The starting design was a nanobody modelled against a YbgC/FadM family acyl-CoA thioesterase from Bacillota. Structures and changes in binding alike were computational predictions, and none was observed experimentally. Residues are numbered sequentially along each chain, without an antibody numbering scheme.

Target sequence: MVLSTEIRVRYQETDQMGVVYHANYLVWFEVGRTNLIRKLGFSYPILEAKGILLPVVDVGAQYRDSAKYDDVVVVETEIEEIGPSKIVFHYCIKRKADQKLLATGHTKHIWVSREMKRIRLSEKCPELYNQLLKLQSTNTE

Starting nanobody: QVQLVESGGGLVQPGRSLRLSCAASGYFFILLALAWYRQAPGKQRELVASIMSGGSTNYADSVKGRFTISRDNGKNTVYLQMNSLKPEDTAVYYCNVVGTDYWGQGTQVTVSS

Backbone model:
């Protein structure tokens, strides 16, 4: 299941030549992932109120082409891998106007308590865990 | 890959202040949750304070009201402001990317009269 999120590139996200800084692509990954979780009826504030935190433990990105000021980009987010205490998201970023692939990437996460100890989402919030399982790609090895 | 370098430790008298810094490599710093841990001789490493990517913080009970964690995403740096230091705060202080094996080398803080 792929969730699409549209973002219009702001001037603040670009350098003097109107080209988007690479770090902002990572912020766009976050927008995509948080929107996915929100569509499942949760949000980071709701989860944090339950003592459930989701820090990033690894990130990778491949930059193919540049986004520019005032482009509309589409962030396509999907679940690449899920386990009881971990989740991996995959991202594609495309320019809406011409469908050009601008970047791909991933983020790896673990579920932790406020004490920064690993927890099992399957036990702490089975409702969300089961919804995330249903969204995972079925093309697993 | 993330590299972490702590600084700002030293020898201070009780009641004084220190500010620790943890400089991180990598442009994805803004996504990371970071924490300060400490380890006194012969004791287990313990969480002191943490800061999530969105800025929310958590503190060990023993340091609440005296220590403040903060981050400067422009400098890829996390700080620990340590006020009203006590001899019990003597330890090596480590910076960590939460949930990972990425640790700094540590900085010694010694509080004694």
């Amino acid at each position: 299941m792929v969730l699409s999120t549209e973002i219009r590139v702001r001037y603040q996200e670009t350098d003097q030549m109107g080209v988007v800084y690479h770090a902002n692509y990572l912020v766009w990954f976050e927008v995509g992932r948080t929107n996915l979780i929100r569509k499942l009826g949760f949000s980071y504030p709701i989860l944090e109120a339950k003592g459930i935190l989701l820090p990033v433990v690894d990130v990778g990105a491949q930059y193919r082409d540049s986004a520019k000021y005032d482009d509309v980009v589409v962030v396509e987010t999907e679940i690449e891998e899920i386990g009881p205490s971990k989740i991996v998201f995959h991202y594609c970023i495309k320019r809406k106007a011409d469908q050009k692939l601008l970047a791909t990437g991933h983020t790896k996460h673990i579920w932790v308590s406020r004490e920064m100890k690993r927890i099992r989402l399957s036990e702490k919030c089975p409702e969300l865990y089961n919804q995330l399982l249903k969204l995972q790609s079925t093309n697993t090895e | 890959q993330v590299q972490l370098v702590e600084s700002g430790g030293g020898l201070v008298q009780p009641g004084r202040s220190l500010r620790l810094s943890c400089a991180a490599s990598g442009y994805f710093f803004i996504l990371l949750a970071l924490a300060w841990y400490r380890q006194a001789p012969g004791k287990q490493r313990e969480l002191v304070a943490s800061i999530m990517s969105g800025g929310s913080t958590n503190y060990a009970d023993s340091v609440k009201g005296r220590f403040t964690i903060s981050r400067d995403n422009g400098k890829n740096t996390v700080y620990l402001q340590m006020n009203s230091l006590k001899p019990e705060d003597t330890a090596v202080y480590y910076c960590n990317v939460v949930g990972t094996d990425y640790w700094g080398q540590g900085t010694q803080v010694t509080v004694s009269s």

In CDR1, Tyr27, Phe28 and Leu31 covered a hydrophobic patch formed by the target's Leu26, Val56 and Val59, and Tyr27 hydrogen-bonded to target Tyr63. In CDR2, Met52 lay against target Leu53 and Pro55, while Asn58 hydrogen-bonded to the backbone of target Arg114. Framework Leu47, Ser50 of CDR2 and Val98 of CDR3 gathered around the target's Met116, and Thr100 of CDR3 rested on target Val57. Each variant was compared with the reference, the best design up to that point.

Alanine in place of Ser56, in CDR2, gave a poorer predicted binder. Serine had only grazed the target's helical Glu48, yet without its hydroxyl the complex could not be modelled with confidence. So faint a contact did not readily explain the loss, and serine stayed.

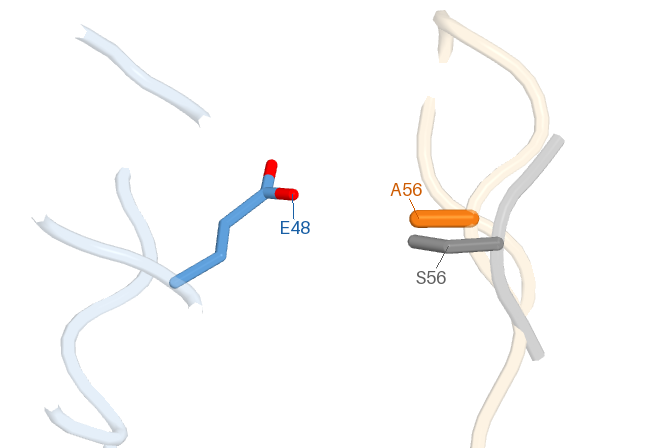
Alanine in place of Ser56 near target Glu48, with the old side chain in gray, the new one in orange and target residues in blue. Dashes in these pictures mark polar contacts in a single prediction; the text goes by what most predictions agree on, which may be fewer bonds.

Tyrosine in place of Phe28, in CDR1, was predicted to improve binding and entered the reference. Both rings lay against Val59 on a target strand, and neighbouring Tyr27 lost its hydrogen bond to target Tyr63. The contacts left the gain unexplained.

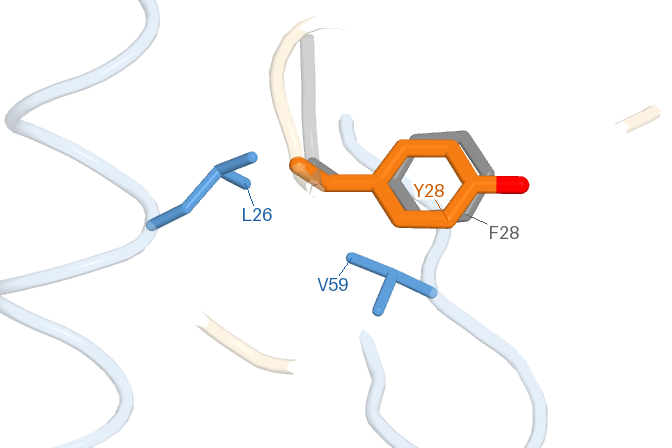
Tyrosine in place of Phe28, with target Leu26 and Val59.

With tyrosine in place of Ser56, computed binding went up. In this reference, serine hydrogen-bonded to target Glu48. Tyrosine leaned against Glu48 and Leu53 and hydrogen-bonded to Arg114, while the binder's Ala33 gained contact with target Pro55. A ring tipped with a hydroxyl seemed suited to bridging the target's helix and loops, and it was carried forward.

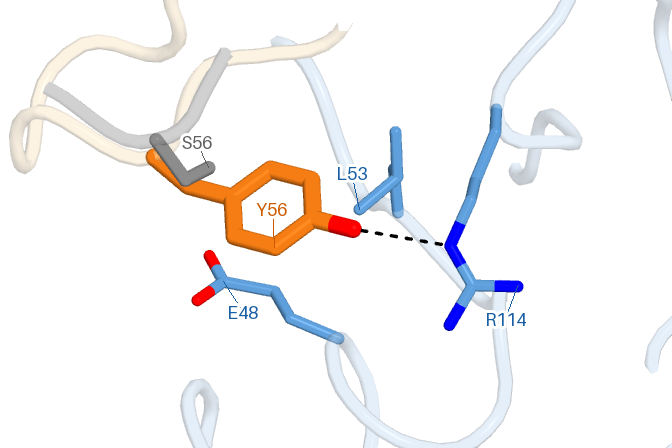
Tyrosine in place of Ser56, with target Glu48, Leu53 and Arg114.

Methionine in place of Leu31, in CDR1, left predicted binding essentially unchanged. Leucine touched target Leu26 and Val59, and methionine reached Val56 as well. The patch apparently accepted either nonpolar chain, and the reference kept leucine.

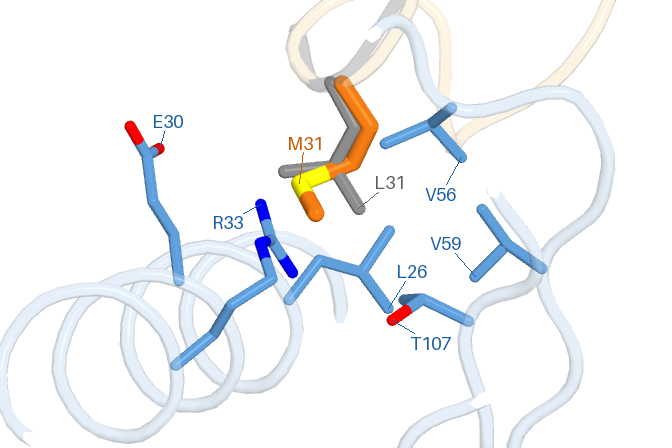
Methionine in place of Leu31, with target residues including Leu26, Val56 and Val59.

Leucine in place of Asn58, in CDR2, was expected to be a much weaker binder. Asparagine had rested against target Arg114 and hydrogen-bonded to its backbone, whereas the variant had no reliable placement. Leucine cannot make that bond, but its shape may have mattered as much or more. Asparagine was retained.

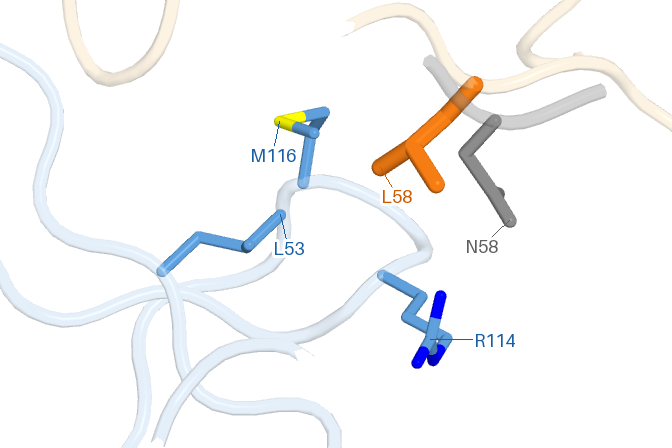
Leucine in place of Asn58, with target Leu53, Arg114 and Met116.

Tryptophan in place of Val98, in CDR3, sharply reduced predicted binding and was discarded. Valine had nestled against Pro55 and Met116, on separate target loops. No dependable complex emerged with tryptophan, whose indole was probably too large for that space.

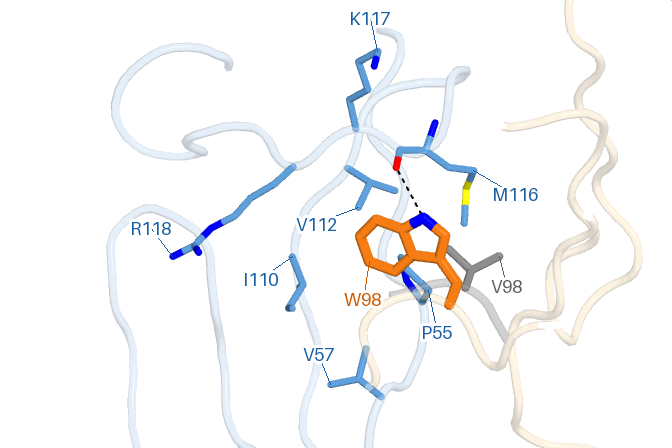
Tryptophan in place of Val98, with target residues including Pro55 and Met116.

Tyrosine in place of Leu32, in CDR1, made a better predicted binder and became part of the reference. Leucine had only brushed target Val56. Tyrosine settled against it, as did the adjacent Leu31, suggesting that the broader side chain helped CDR1 cover the hydrophobic patch.

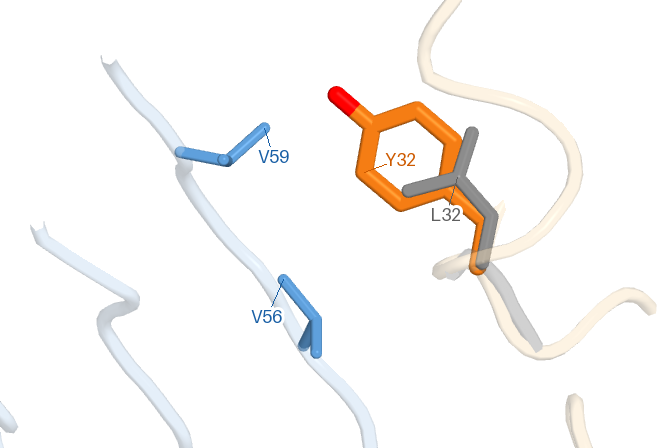
Tyrosine in place of Leu32, with target Val56 and Val59.

Histidine in place of Tyr56 was predicted to impair binding. Tyrosine had contacted target Glu48 and Leu53, with hydrogen bonds to Arg114 and the Glu48 backbone. Histidine kept only a glancing contact with Glu48, presumably being too short to span the site, so tyrosine remained.

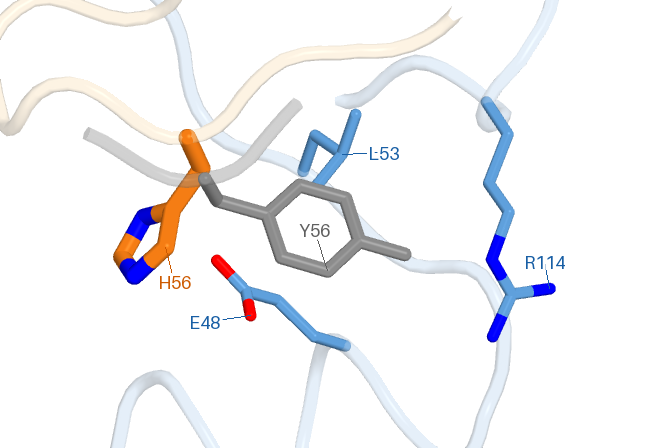
Histidine in place of Tyr56, with target Glu48, Leu53 and Arg114.

Computed binding fell steeply with aspartate in place of Gly99, in CDR3. Glycine had sat just within reach of the target's strand residues Val57 and Ile110, and the variant's position on the target was uncertain. A carboxylate may have been unwelcome beside these nonpolar residues, or the loop may have needed glycine's flexibility. Glycine was kept.

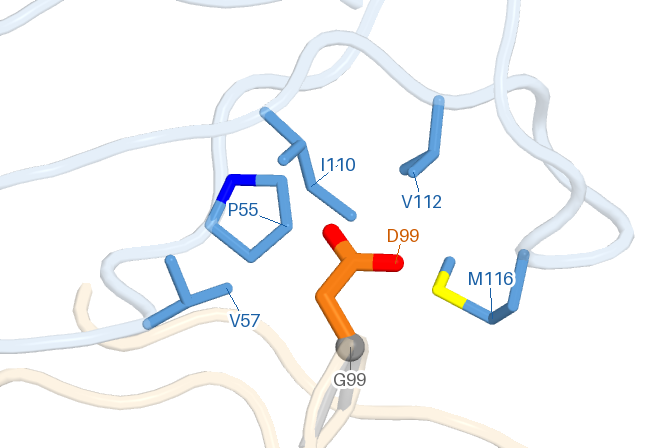
Aspartate in place of Gly99, laid onto the earlier design's pose, with target residues including Val57 and Ile110.

Histidine in place of Tyr27, together with methionine in place of Leu31, improved predicted binding, and both were carried forward. Either residue at 27 only skimmed target Leu26, and either at 31 met Leu26, Val56 and Val59. The visible difference was a new hydrogen bond from Tyr28 to the backbone of target Ala61, perhaps reflecting a small shift of CDR1. Methionine alone had been neutral, but in an earlier reference, so neither replacement could be credited separately.

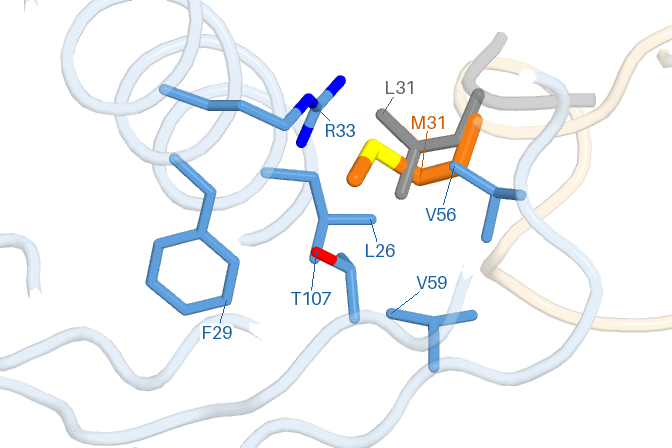
Methionine in place of Leu31, with target residues including Leu26, Val56 and Val59.

Lysine in place of Met31, combined with tryptophan in place of Tyr56, gave a far poorer predicted binder. No trustworthy arrangement succeeded the one in which Met31 met the hydrophobic patch and Tyr56 linked target Glu48, Leu53 and Arg114. A charge on that patch could be costly, as could the loss of tyrosine's hydroxyl, but this variant did not separate them. Neither was adopted.

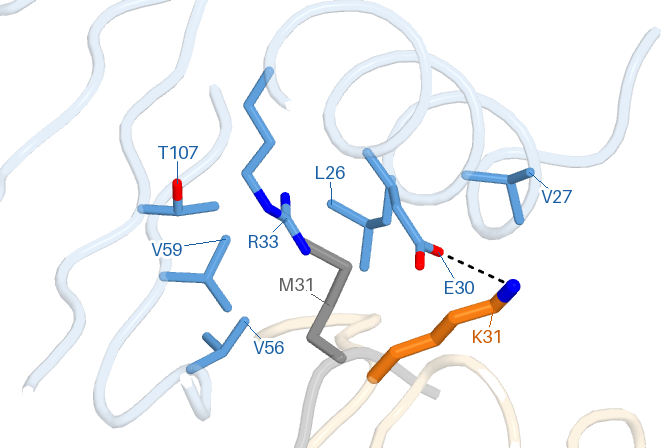
Lysine in place of Met31, with target residues including Leu26, Val56 and Val59.

Computed binding went down with asparagine in place of Tyr28 and glutamine in place of Tyr56. Asn28 still touched target Val59 but lost Leu26 and the bond to Ala61. Gln56 only grazed target Glu48 and Leu53 and made no bond to Arg114, while the binder's Tyr32 exchanged Val59 for Val57. Either amide could have been a poor substitute for a broad ring, and both tyrosines stayed.

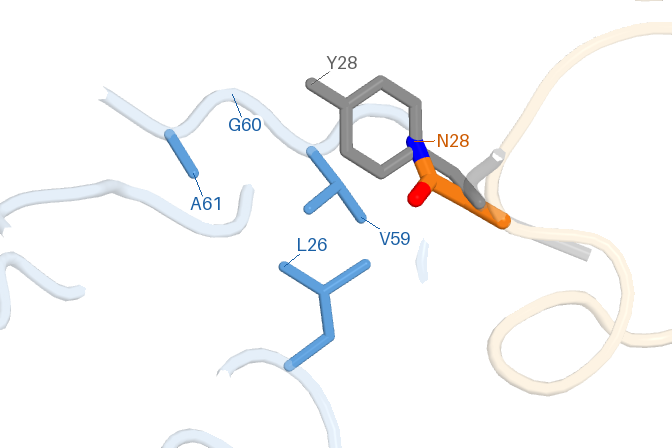
Asparagine in place of Tyr28, with target Leu26, Val59, Gly60 and Ala61.

Valine in place of Ser50, paired with aspartate in place of Thr100, was predicted to impair binding severely and was set aside. Val50 kept serine's contact with target Met116, but Asp100 lost Val57 and found no stable partner. Elsewhere, Tyr32 gained target Val57 and Met52 gained Met116, while Tyr56 lost its bond to Arg114 and Asn58 no longer rested against that residue. The interface appeared to have shifted, through either replacement or both.

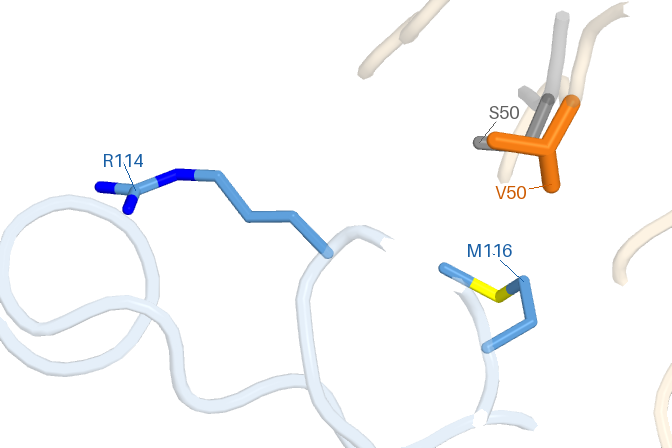
Valine in place of Ser50, with target Arg114 and Met116.

Serine in place of Val98 was expected to be a far weaker binder. Valine's close fit with target Pro55 and Met116 gave way to faint contacts with these and with Val56 and Val57, and the binder's Leu47 also lost Met116. A small polar residue probably left this hydrophobic space underfilled, so valine was retained.

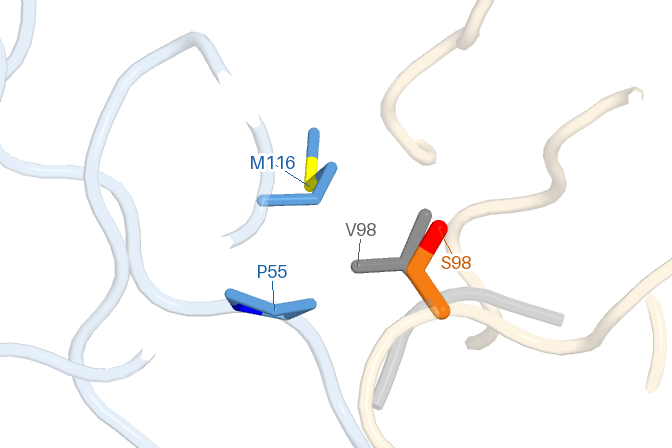
Serine in place of Val98, with target Pro55 and Met116.

Tryptophan in place of Tyr56, on its own, reduced predicted binding and was not kept. The indole lay against target Leu53 and Arg114 but gave up the Glu48 contact and the hydrogen bond to Arg114, so aromatic bulk seemed insufficient. The decline was milder than when Lys31 accompanied it, implying that lysine had added to that loss.

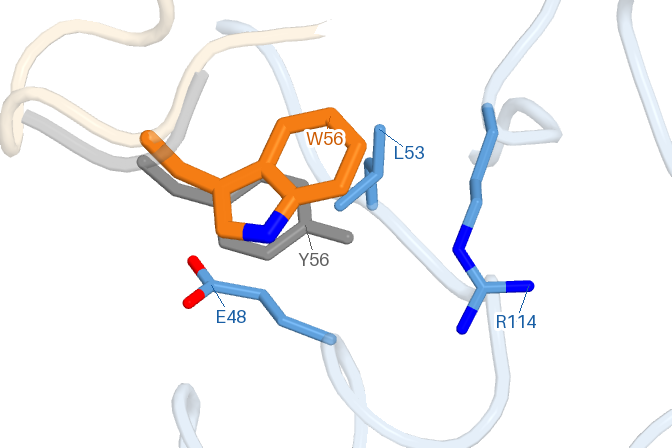
Tryptophan in place of Tyr56, with target Glu48, Leu53 and Arg114.

With isoleucine in place of Asn58, predicted binding was about the same, and the reference stood. Isoleucine remained against target Arg114 without the backbone hydrogen bond. That bond therefore appeared dispensable, and leucine's poor showing more likely reflected its different branching or the earlier reference in which it was tried.

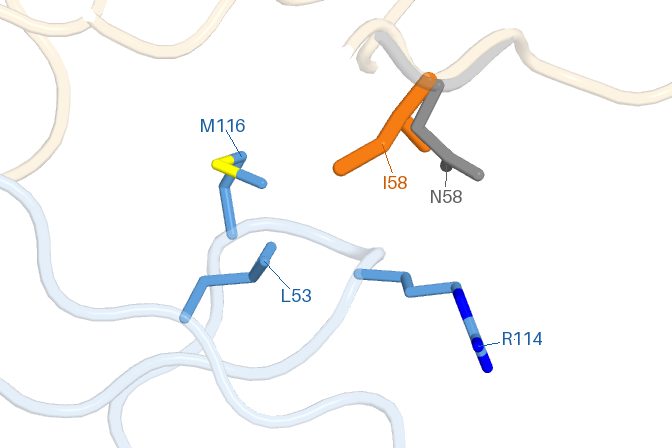
Isoleucine in place of Asn58, with target Leu53, Arg114 and Met116.

Tyrosine in place of Val98 produced a much poorer predicted binder and was rejected. Valine's seat against target Pro55 and Met116 was replaced by no credible binding arrangement. As with tryptophan, the ring probably needed more room than the site offered.

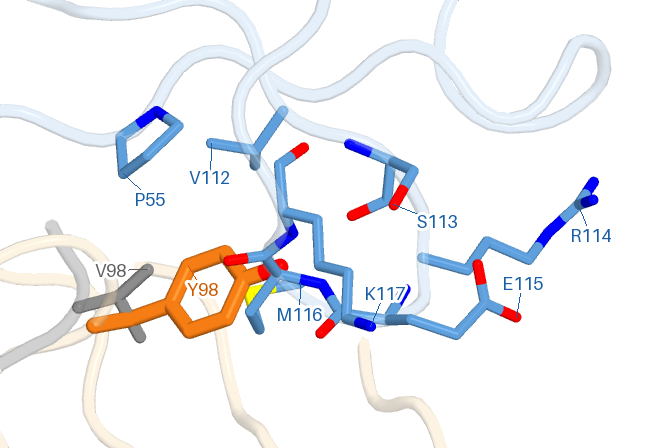
Tyrosine in place of Val98, laid onto the earlier design's pose, with target residues including Pro55 and Met116.

The best design overall carried His27, Tyr28, Met31, Tyr32 and Tyr56. It was a far better predicted binder than the starting nanobody, and its interface was modelled with confidence.

Final nanobody: QVQLVESGGGLVQPGRSLRLSCAASGHYFIMYALAWYRQAPGKQRELVASIMSGGYTNYADSVKGRFTISRDNGKNTVYLQMNSLKPEDTAVYYCNVVGTDYWGQGTQVTVSS

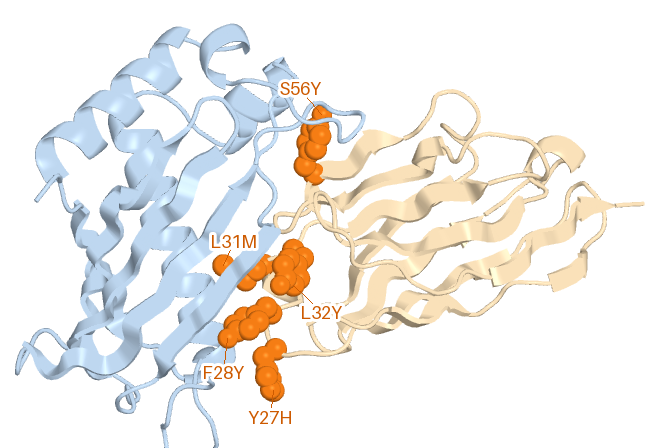
The whole final complex, with the target in pale blue, the binder in pale orange and side chains that differ from the start as orange spheres.

For this target, the predictions favored covering its Leu26, Val56 and Val59 with aromatic and nonpolar CDR1 residues: tyrosine at 28, which also reached the Ala61 backbone, isoleucine at 30, methionine or leucine at 31, and tyrosine at 32. At binder position 56 they favored tyrosine, whose ring met target Glu48 and Leu53 and whose hydroxyl could bond to Arg114, over smaller residues or tryptophan. Position 58 accepted asparagine or isoleucine, but leucine fared badly. Against target Pro55 and Met116, flanked by the binder's Leu47, Ser50 and Met52, position 98 appeared to need a compact hydrophobic side chain, with valine far ahead of serine or a large ring. The predictions also argued against charge beside the target's nonpolar surfaces, as with aspartate at 99 and probably lysine at 31, and more tentatively aspartate at 100, which was tried only in combination.